# Side-chain replacements in an antibody Fv against a DUF4878 domain-containing protein

A site made of strands and loops, with hydrocarbon side chains interspersed among charged ones, poses a problem: a binder must cover nonpolar surface without stranding polar groups away from water. An antibody Fv faced such a site on a DUF4878 domain-containing protein from the Bacteroidota/Chlorobiota group. All structures and outcomes here came from computational prediction, and none was measured.

Target sequence, possibly a single domain: MKYMFLLLLLIAGCELIRIGPNSSGVIILSRETSIGSVYLFKAELDSNNSHAAVQILAKSDGTKYLARERYEMQSEMERLGRILANRTISLYRTDTLQNDSHRIILEFDYLKTYIFTTKKIDNQWYIVDIQNDKQ

Starting Fv: VH: QVQLQQPGSELVRPGASVKLSCKASGYDFDDFYLHWVKQRPGQGLEWIGNIYLGNGDTNYNEKFKRKATLTVDTSSNTAYMELSSLTSEDSAVYFCTVGRLVYWGQGTSVTVSS VL: DVVMTQTPLSLPVSLGDQASISCRSSQSLVDKYFPASLHWYLQKPGQSPKLLIYKVSNRFSGVPDRFSGSGSGTDFTLKISRVEAEDLGVYFCSQATYSPYTFGGGTKLEIK

Modelled complex:
Amino acid sequence: MKYMFLLLLLIAGCELIRIGPNSSGVIILSRETSIGSVYLFKAELDSNNSHAAVQILAKSDGTKYLARERYEMQSEMERLGRILANRTISLYRTDTLQNDSHRIILEFDYLKTYIFTTKKIDNQWYIVDIQNDKQ
Amino acid sequence: QVQLQQPGSELVRPGASVKLSCKASGYDFDDFYLHWVKQRPGQGLEWIGNIYLGNGDTNYNEKFKRKATLTVDTSSNTAYMELSSLTSEDSAVYFCTVGRLVYWGQGTSVTVSS
Amino acid sequence: DVVMTQTPLSLPVSLGDQASISCRSSQSLVDKYFPASLHWYLQKPGQSPKLLIYKVSNRFSGVPDRFSGSGSGTDFTLKISRVEAEDLGVYFCSQATYSPYTFGGGTKLEIK
Repeated sequence: MKYMFLLLLLIAGCELIRIGPNSSGVIILSRETSIGSVYLFKAELDSNNSHAAVQILAKSDGTKYLARERYEMQSEMERLGRILANRTISLYRTDTLQNDSHRIILEFDYLKTYIFTTKKIDNQWYIVDIQNDKQ
Repeated sequence: QVQLQQPGSELVRPGASVKLSCKASGYDFDDFYLHWVKQRPGQGLEWIGNIYLGNGDTNYNEKFKRKATLTVDTSSNTAYMELSSLTSEDSAVYFCTVGRLVYWGQGTSVTVSS
Repeated sequence: DVVMTQTPLSLPVSLGDQASISCRSSQSLVDKYFPASLHWYLQKPGQSPKLLIYKVSNRFSGVPDRFSGSGSGTDFTLKISRVEAEDLGVYFCSQATYSPYTFGGGTKLEIK
């Protein structure tokens, strides 16, 4: 099947690379870094891939979601995709909270700030909280 | 893609009121503030206040609290500023802006003339 | 209210010169997540202010890299590494961190 072959190439470690906003840095879309996990999550929302987007999430206590819980979360990922998909990240910042916990702050379209709390679980980074900033 | 459309000019008489419009488009503005800024010739820029486009909540610079009234039509994302009891001190260009002064409209020139 | 003090008021240059404009706030500008909402604009006669630098040091879309911003706390600077004719006009700083939002008095960049 064409789509299985293409999916395997994408899954099999073709590294997706994105140039960070207002920086000279290159961000690899993967769960190997905290910023990479958030950029990967955004890329899955851009692709309208709610199933893949949910895989990047974990519980706030650092435990993984059950498969049933992930299935129940897909409609929320579709809602979040309608808000964030295809919007340009104009600025980002990474704050270290603890050894294995980072806050990733993204600004979209020079306007809107979202805050992603990430944790490293089994040597991979997951998103455990998403908030929008009000002012 | 963000666009803020303002009429170019208004000519009004002293003592009257004027209602200026700013139509926001090209984005989902439900959770954004729209701000108004005054600029007189030869004087600096002054922040008048803002309005939350989602529900109409307002904050005013105390200097303008008795001069300006901000409202919004949430269905069209059109913000309004009514200036009352106009005097020559109110002759200025009035800008609308979103994103904490990031995106700006072209401004409406208000001339108060007797 | 945060008072924004901008210097110089007038900055005569020759084309190709480096230019530097200072903006000082009467209190420290601190934001929760990003650098404070300290912005720089260029305004030409009859036009709206055009954003150049936002949140202290970040260039807005389409702004040439000869424009740079720096600073923290109360002291902020806009630099133009090589002035071009289209850079002439009045520069403003603003703070949009604390209500009421306030602006510097402006700097006119003009030919010697």

Numbering is sequential along each chain rather than by an antibody scheme. Binder residues carry VH or VL, and unprefixed residues are the target's. Each trial was compared with its parent, the best design up to that point.

## Trial 1

VL Tyr33Val + VL Asn58Tyr ranked lower than the starting design. In CDR-L1, valine kept the backbone hydrogen bond to Arg93 and the packing against Ile105 and Ile115, but lost Asp133. In CDR-L2, tyrosine added Asn22 to the existing Leu91 contact. VL Phe34 lost Tyr92 and Arg93, and VL Tyr54 lost its hydrogen bond to the Ser90 backbone. Either replacement could have disturbed these neighbours.

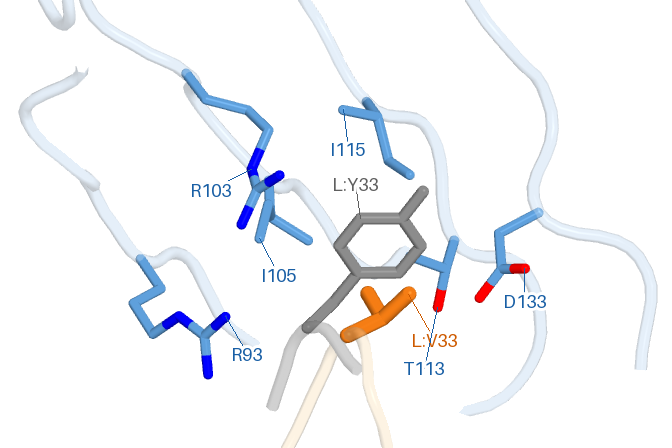
VL Tyr33Val near Arg93, Ile105, Ile115 and Asp133, with the old side chain gray, the new one orange and target residues blue. Here and below, any dashes link polar atoms that lie close in one sampled model; a bond that most other predictions lack is treated as absent in the text.

## Trial 2

VL Phe34Tyr left the ranking essentially unchanged. This CDR-L1 phenylalanine lay across the target's strands, touching Leu91, Tyr92, Arg93, Ile105, Leu106, Glu107 and Thr113. Tyrosine retained only Leu91, Ile105 and Thr113, and its hydroxyl found no hydrogen-bond partner on the target. The contacts did not explain why the smaller footprint cost nothing.

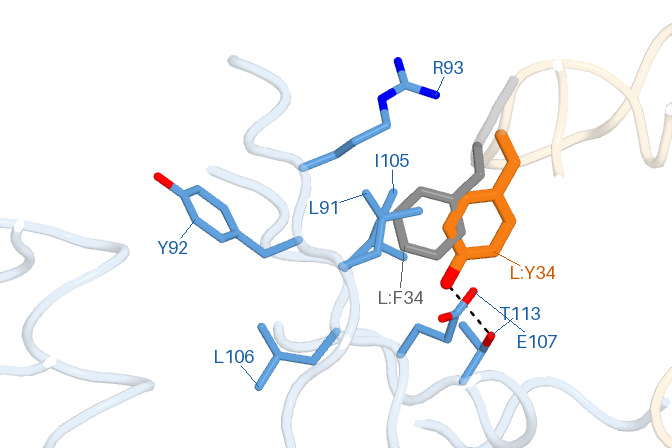
VL Phe34Tyr with Leu91, Arg93, Ile105, Glu107 and Thr113.

## Trial 3

VH Tyr103Phe ranked level with the parent. Removing this CDR-H3 hydroxyl removed a hydrogen bond to the Asp109 backbone. The ring stayed against Leu111 and added Tyr110, while VH Tyr33 gained a backbone hydrogen bond with Gln135. The lost bond appeared dispensable or compensated.

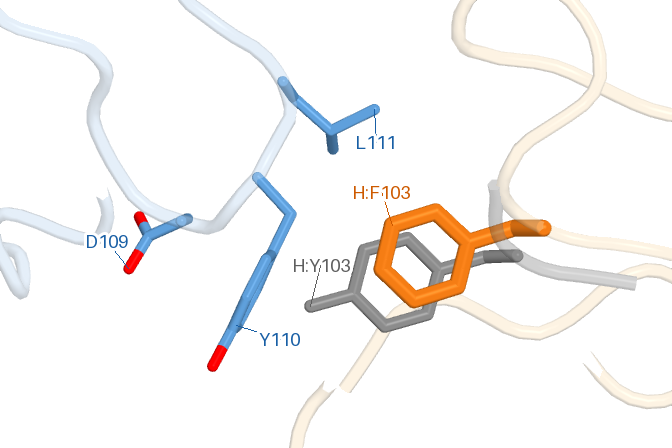
VH Tyr103Phe beside Asp109, Tyr110 and Leu111.

## Trial 4

VL Tyr101Phe made no appreciable difference. Neither ring made steady target contact from this CDR-L3 position, so the hydroxyl probably had little to contribute.

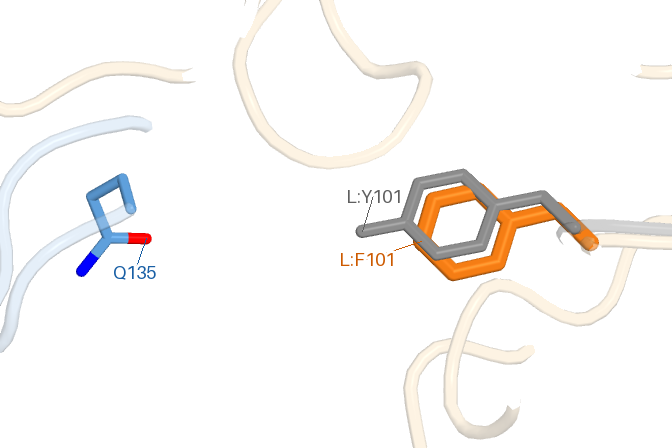
VL Tyr101Phe shown with Gln135.

## Trial 5

VH Tyr27Trp + VL Ser99Leu gave a better predicted binder and became the parent. In CDR-H1, tyrosine had touched Arg87, Asp109 and Leu111 and hydrogen-bonded to Asp109. Tryptophan gave up Asp109 but added Phe108 and Lys112, and the VH Gly26 backbone gained a hydrogen bond to Arg87. The broad indole plausibly suited these nonpolar groups and long basic side chains. VL position 99, in CDR-L3, made no steady target contact either way, but its contribution was not tested separately.

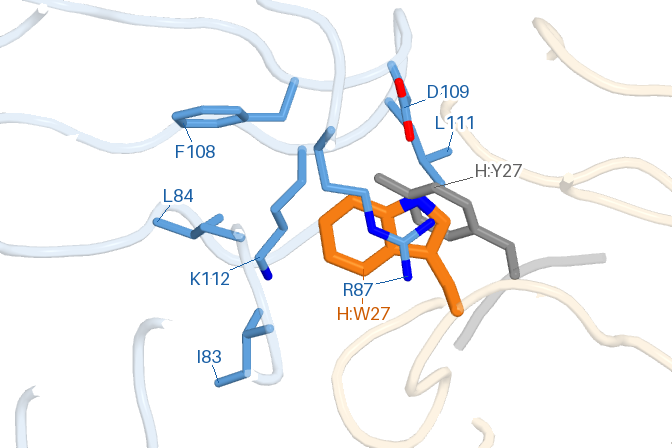
VH Tyr27Trp among Arg87, Phe108, Asp109, Leu111 and Lys112.

## Trial 6

With VH Asp31Ser + VH Tyr103Asn, the ranking held steady. In CDR-H1, serine exchanged a salt bridge with Lys112 for backbone and side-chain hydrogen bonds to it. Asparagine lost the bond to Asp109 and only grazed Leu111, which VH Val2 and VH Val102 now covered. These substitute contacts may have offset the losses.

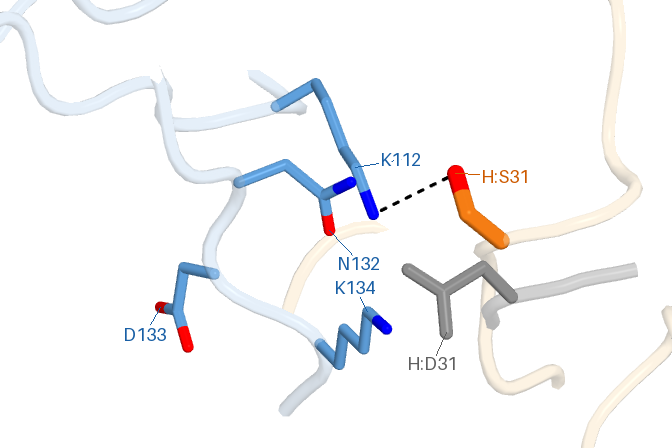
VH Asp31Ser near Lys112 and Asn132.

## Trial 7

VH Phe32Tyr was a poorer predicted binder than the parent. Both rings rested against Leu111 and Lys112 from CDR-H1. However, VH Trp27 lost Phe108 and Lys112, while VH Tyr103 gained Tyr110. The added hydroxyl may have crowded the loop and displaced the tryptophan.

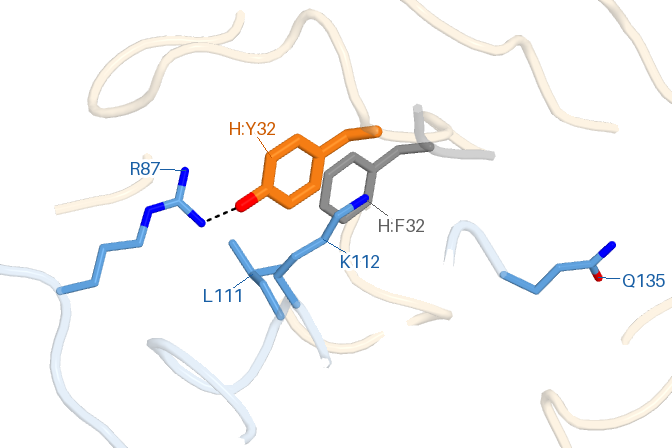
VH Phe32Tyr next to Leu111 and Lys112.

## Trial 8

VH Trp27Val + VH Tyr33Leu ranked lower. Valine made no steady target contact where tryptophan had met Arg87, Phe108, Leu111 and Lys112. Leucine, also in CDR-H1, only brushed Gln135, against which tyrosine had packed. Losing the indole's coverage was the likelier cause, although neither replacement was isolated.

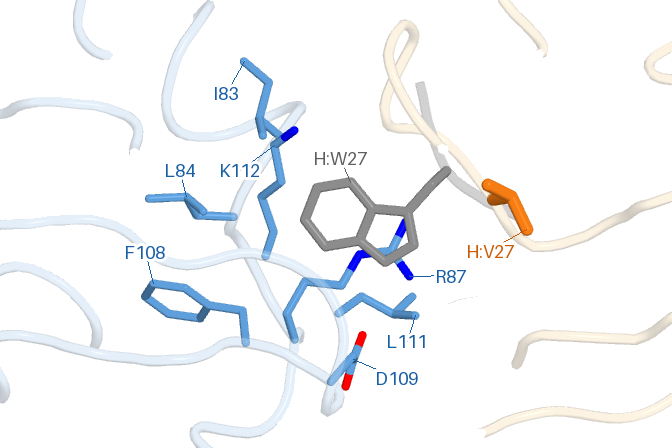
VH Trp27Val with Arg87, Phe108, Leu111 and Lys112.

## Trial 9

VL Phe60Ser ranked far below the parent. The CDR-L2 phenylalanine had packed against Tyr110, which serine scarcely reached. VL Ser61 also lost Tyr110, VL Tyr54 lost its packing with Glu107 while gaining Leu91, and VL Phe34 lost Arg93. The contact between aromatic rings seemed to position much of the light chain's interface.

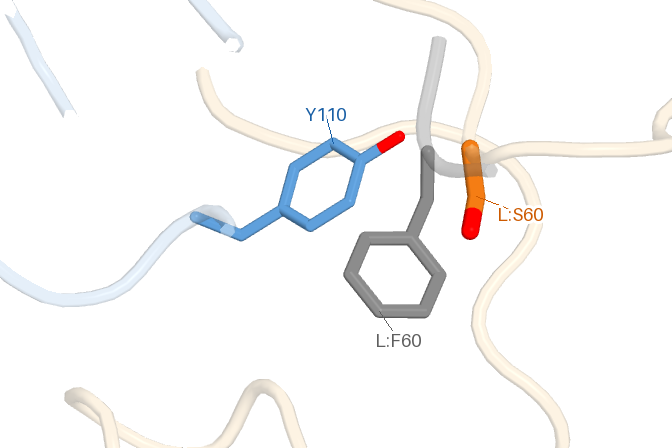
VL Phe60Ser beside Tyr110.

## Trial 10

VL Phe34Trp ranked higher and was carried forward. In this parent, phenylalanine touched Leu91, Tyr92, Arg93, Ile105 and Glu107. Tryptophan kept them all, added Leu106 and Thr113, and hydrogen-bonded to Thr113. Indole offers both a wider face and an NH donor, which may explain a gain that tyrosine had not delivered.

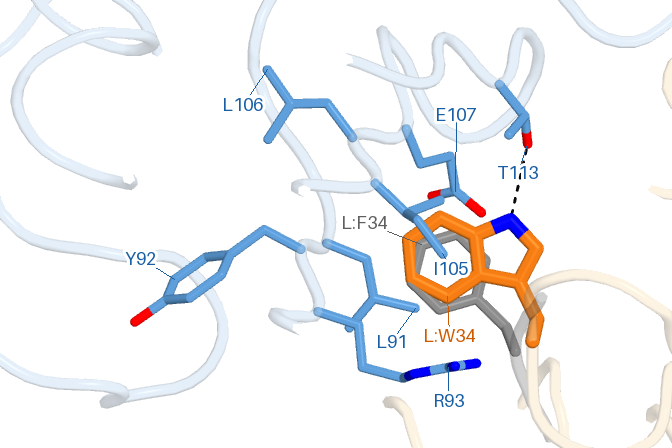
VL Phe34Trp against Leu91, Tyr92, Arg93, Ile105, Leu106, Glu107 and Thr113.

## Trial 11

VH Phe32Val produced a better predicted binder, which became the parent. Valine kept Leu111 but released Lys112, with which VH Asp28 now formed a salt bridge and a backbone hydrogen bond. VH Trp27 gained a hydrogen bond to the backbone of the helical Ile83, while VH Tyr103 lost Leu111. Together with the lower rank of tyrosine here, this suggested that a compact side chain let CDR-H1 settle more closely on the target.

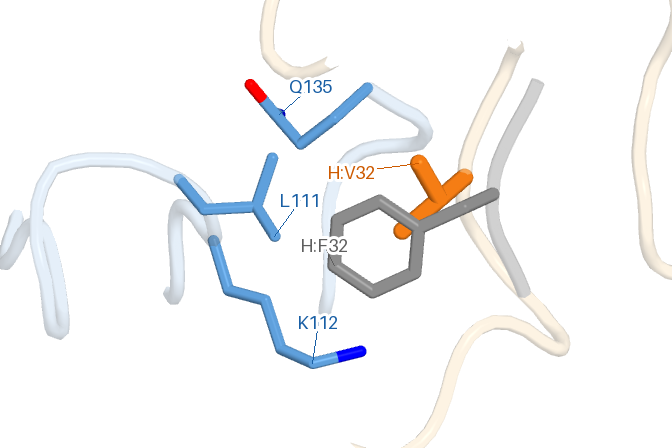
VH Phe32Val next to Leu111 and Lys112.

## Trial 12

VH Gly26Thr + VL Phe60Ile was a far poorer predicted binder. Threonine lost the glycine's backbone hydrogen bond to Arg87, and VH Trp27 lost Ile83, Phe108 and Asp109. Isoleucine still touched Tyr110, though without an aromatic face. New contacts, including a VH Arg100 hydrogen bond to Gln135, did not compensate. Disruption of CDR-H1 was a plausible cause, but the isoleucine may have shared responsibility.

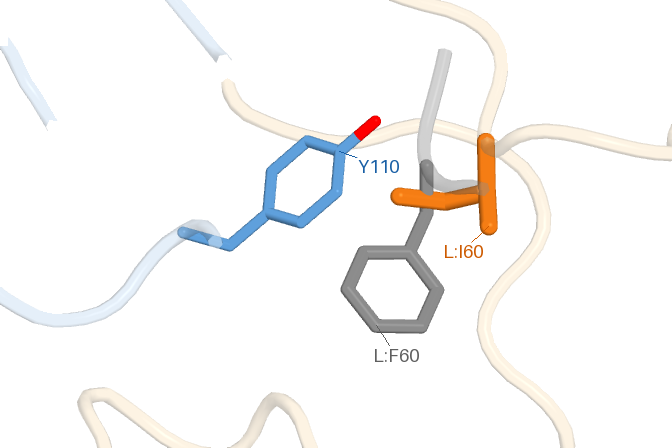
VL Phe60Ile beside Tyr110.

## Trial 13

VH Asp28Glu ranked about the same as the parent. The longer CDR-H1 side chain kept the backbone hydrogen bond to Lys112 but lost the salt bridge, and VH Asp31 lost a hydrogen bond to Asn132. These polar contacts apparently mattered little, perhaps because water competes for such groups.

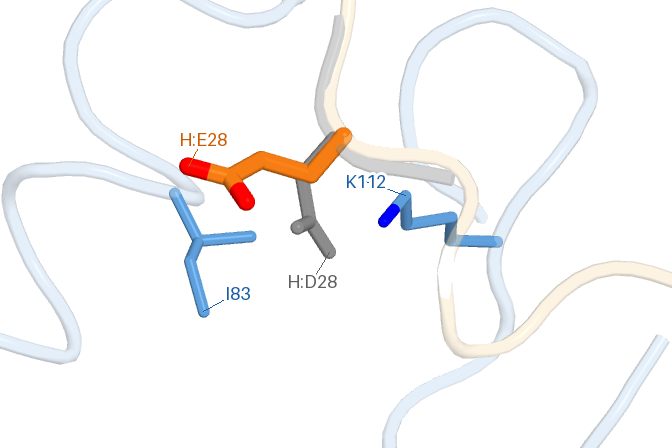
VH Asp28Glu with Ile83 and Lys112.

## Trial 14

VH Asp31Gln + VH Val102Met ranked neither higher nor lower. Glutamine kept the packing against Asn132 but lost the Lys112 salt bridge and the hydrogen bonds with Asn132 and Gln135. In CDR-H3, methionine packed against Tyr110, which valine had only skimmed, and VL Tyr33 gained Arg103. Added packing may have balanced the polar losses.

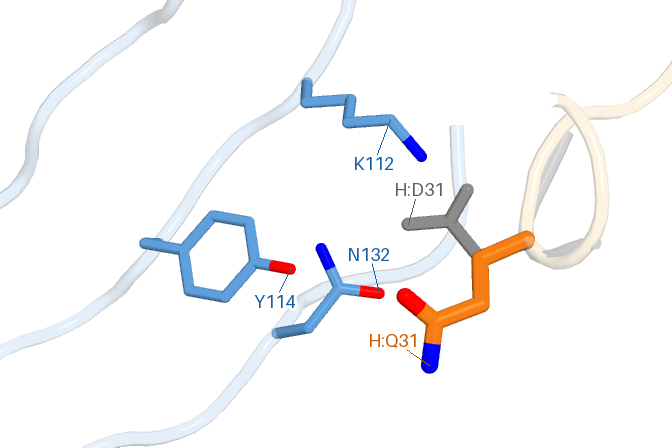
VH Asp31Gln near Lys112, Tyr114 and Asn132.

## Trial 15

VL Arg59Ser had no clear effect on rank. The CDR-L2 arginine had made only glancing contact with Asn22 and Tyr110, and serine still grazed Tyr110. Neither length nor charge seemed necessary at this peripheral position.

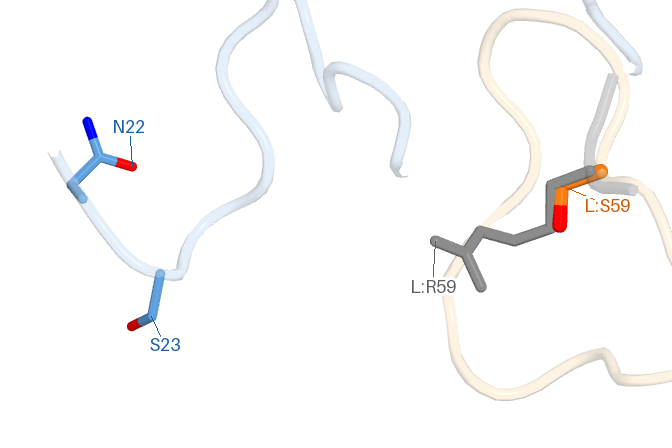
VL Arg59Ser with Asn22 and Ser23.

## Trial 16

VH Gly26Pro ranked lower. The backbone hydrogen bond to Arg87 disappeared, as it had with threonine. VH Trp27 lost Ile83 and Phe108, and VH Asp28 lost its backbone bond to Lys112, despite some new CDR-H3 packing. Both replacements restrict the backbone more than glycine does, so CDR-H1 probably relied on a conformation that glycine adopts more easily.

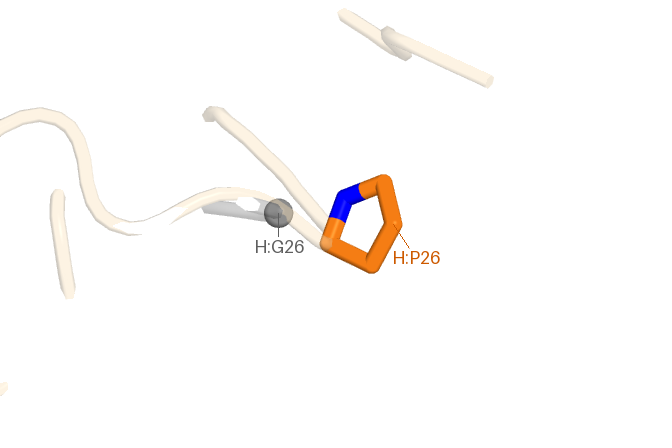
VH Gly26Pro, with no target residue close enough to be drawn.

## Trial 17

VH Arg100Phe ranked far lower. The CDR-H3 arginine had lightly touched Asp133, Lys134 and Gln135, whereas phenylalanine lightly touched Glu107 and Tyr110. VH Gly26 lost its bond to Arg87, and VH Trp27 lost Ile83 and Phe108, while VH Tyr103 regained Leu111. The arginine's own contacts did not explain so large a drop, which suggested an indirect role in positioning the loops.

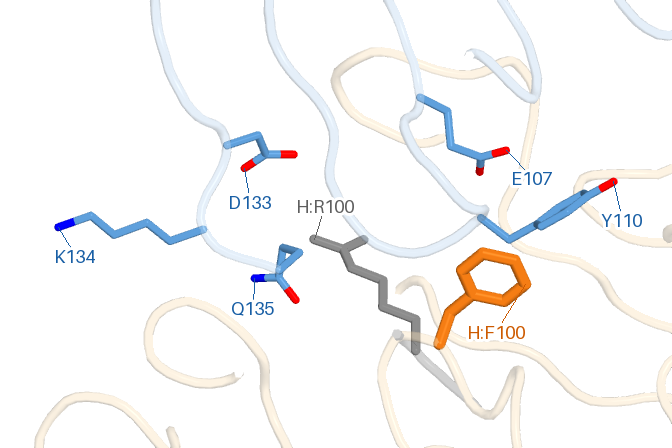
VH Arg100Phe with Glu107, Tyr110, Asp133, Lys134 and Gln135.

## The final design

The best design overall came from trial 11 and carried VH Tyr27Trp + VH Phe32Val + VL Phe34Trp + VL Ser99Leu. It ranked far higher than the start, and its interface was predicted with confidence.

Final Fv: VH: QVQLQQPGSELVRPGASVKLSCKASGWDFDDVYLHWVKQRPGQGLEWIGNIYLGNGDTNYNEKFKRKATLTVDTSSNTAYMELSSLTSEDSAVYFCTVGRLVYWGQGTSVTVSS VL: DVVMTQTPLSLPVSLGDQASISCRSSQSLVDKYWPASLHWYLQKPGQSPKLLIYKVSNRFSGVPDRFSGSGSGTDFTLKISRVEAEDLGVYFCSQATYLPYTFGGGTKLEIK

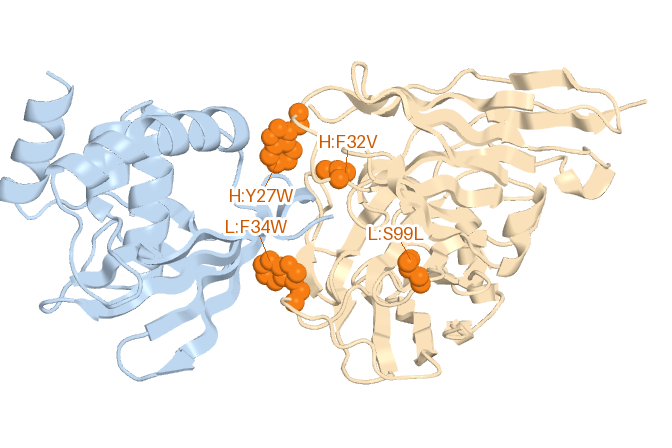
The whole final complex, with the target pale blue, the binder pale orange and side chains that differ from the start as orange spheres.

## What the target wants

The predictions favored large aromatics on three patches: tryptophan at VL 34 across the strands from Leu91 to Thr113, tryptophan at VH 27 among Arg87, Phe108, Leu111 and Lys112, and phenylalanine at VL 60 against Tyr110. Around the VH tryptophan, they favored flexible glycine at VH 26 and compact valine at VH 32.

Supporting contacts came from VL Tyr33 on Ile105 and Ile115, and from VL Tyr54 and VL Lys55 at Glu107, though none was tested alone. The replacements tried at VH 28, 31, 102 and 103 and VL 59 and 101 were tolerated, some only in pairs, so individual polar contacts appeared less decisive than packing and loop shape.

The predictions argued against shrinking the aromatic anchors, stiffening VH 26, placing a ring at VH 32, or exchanging VH Arg100 for phenylalanine, however slight that arginine's direct contact appeared.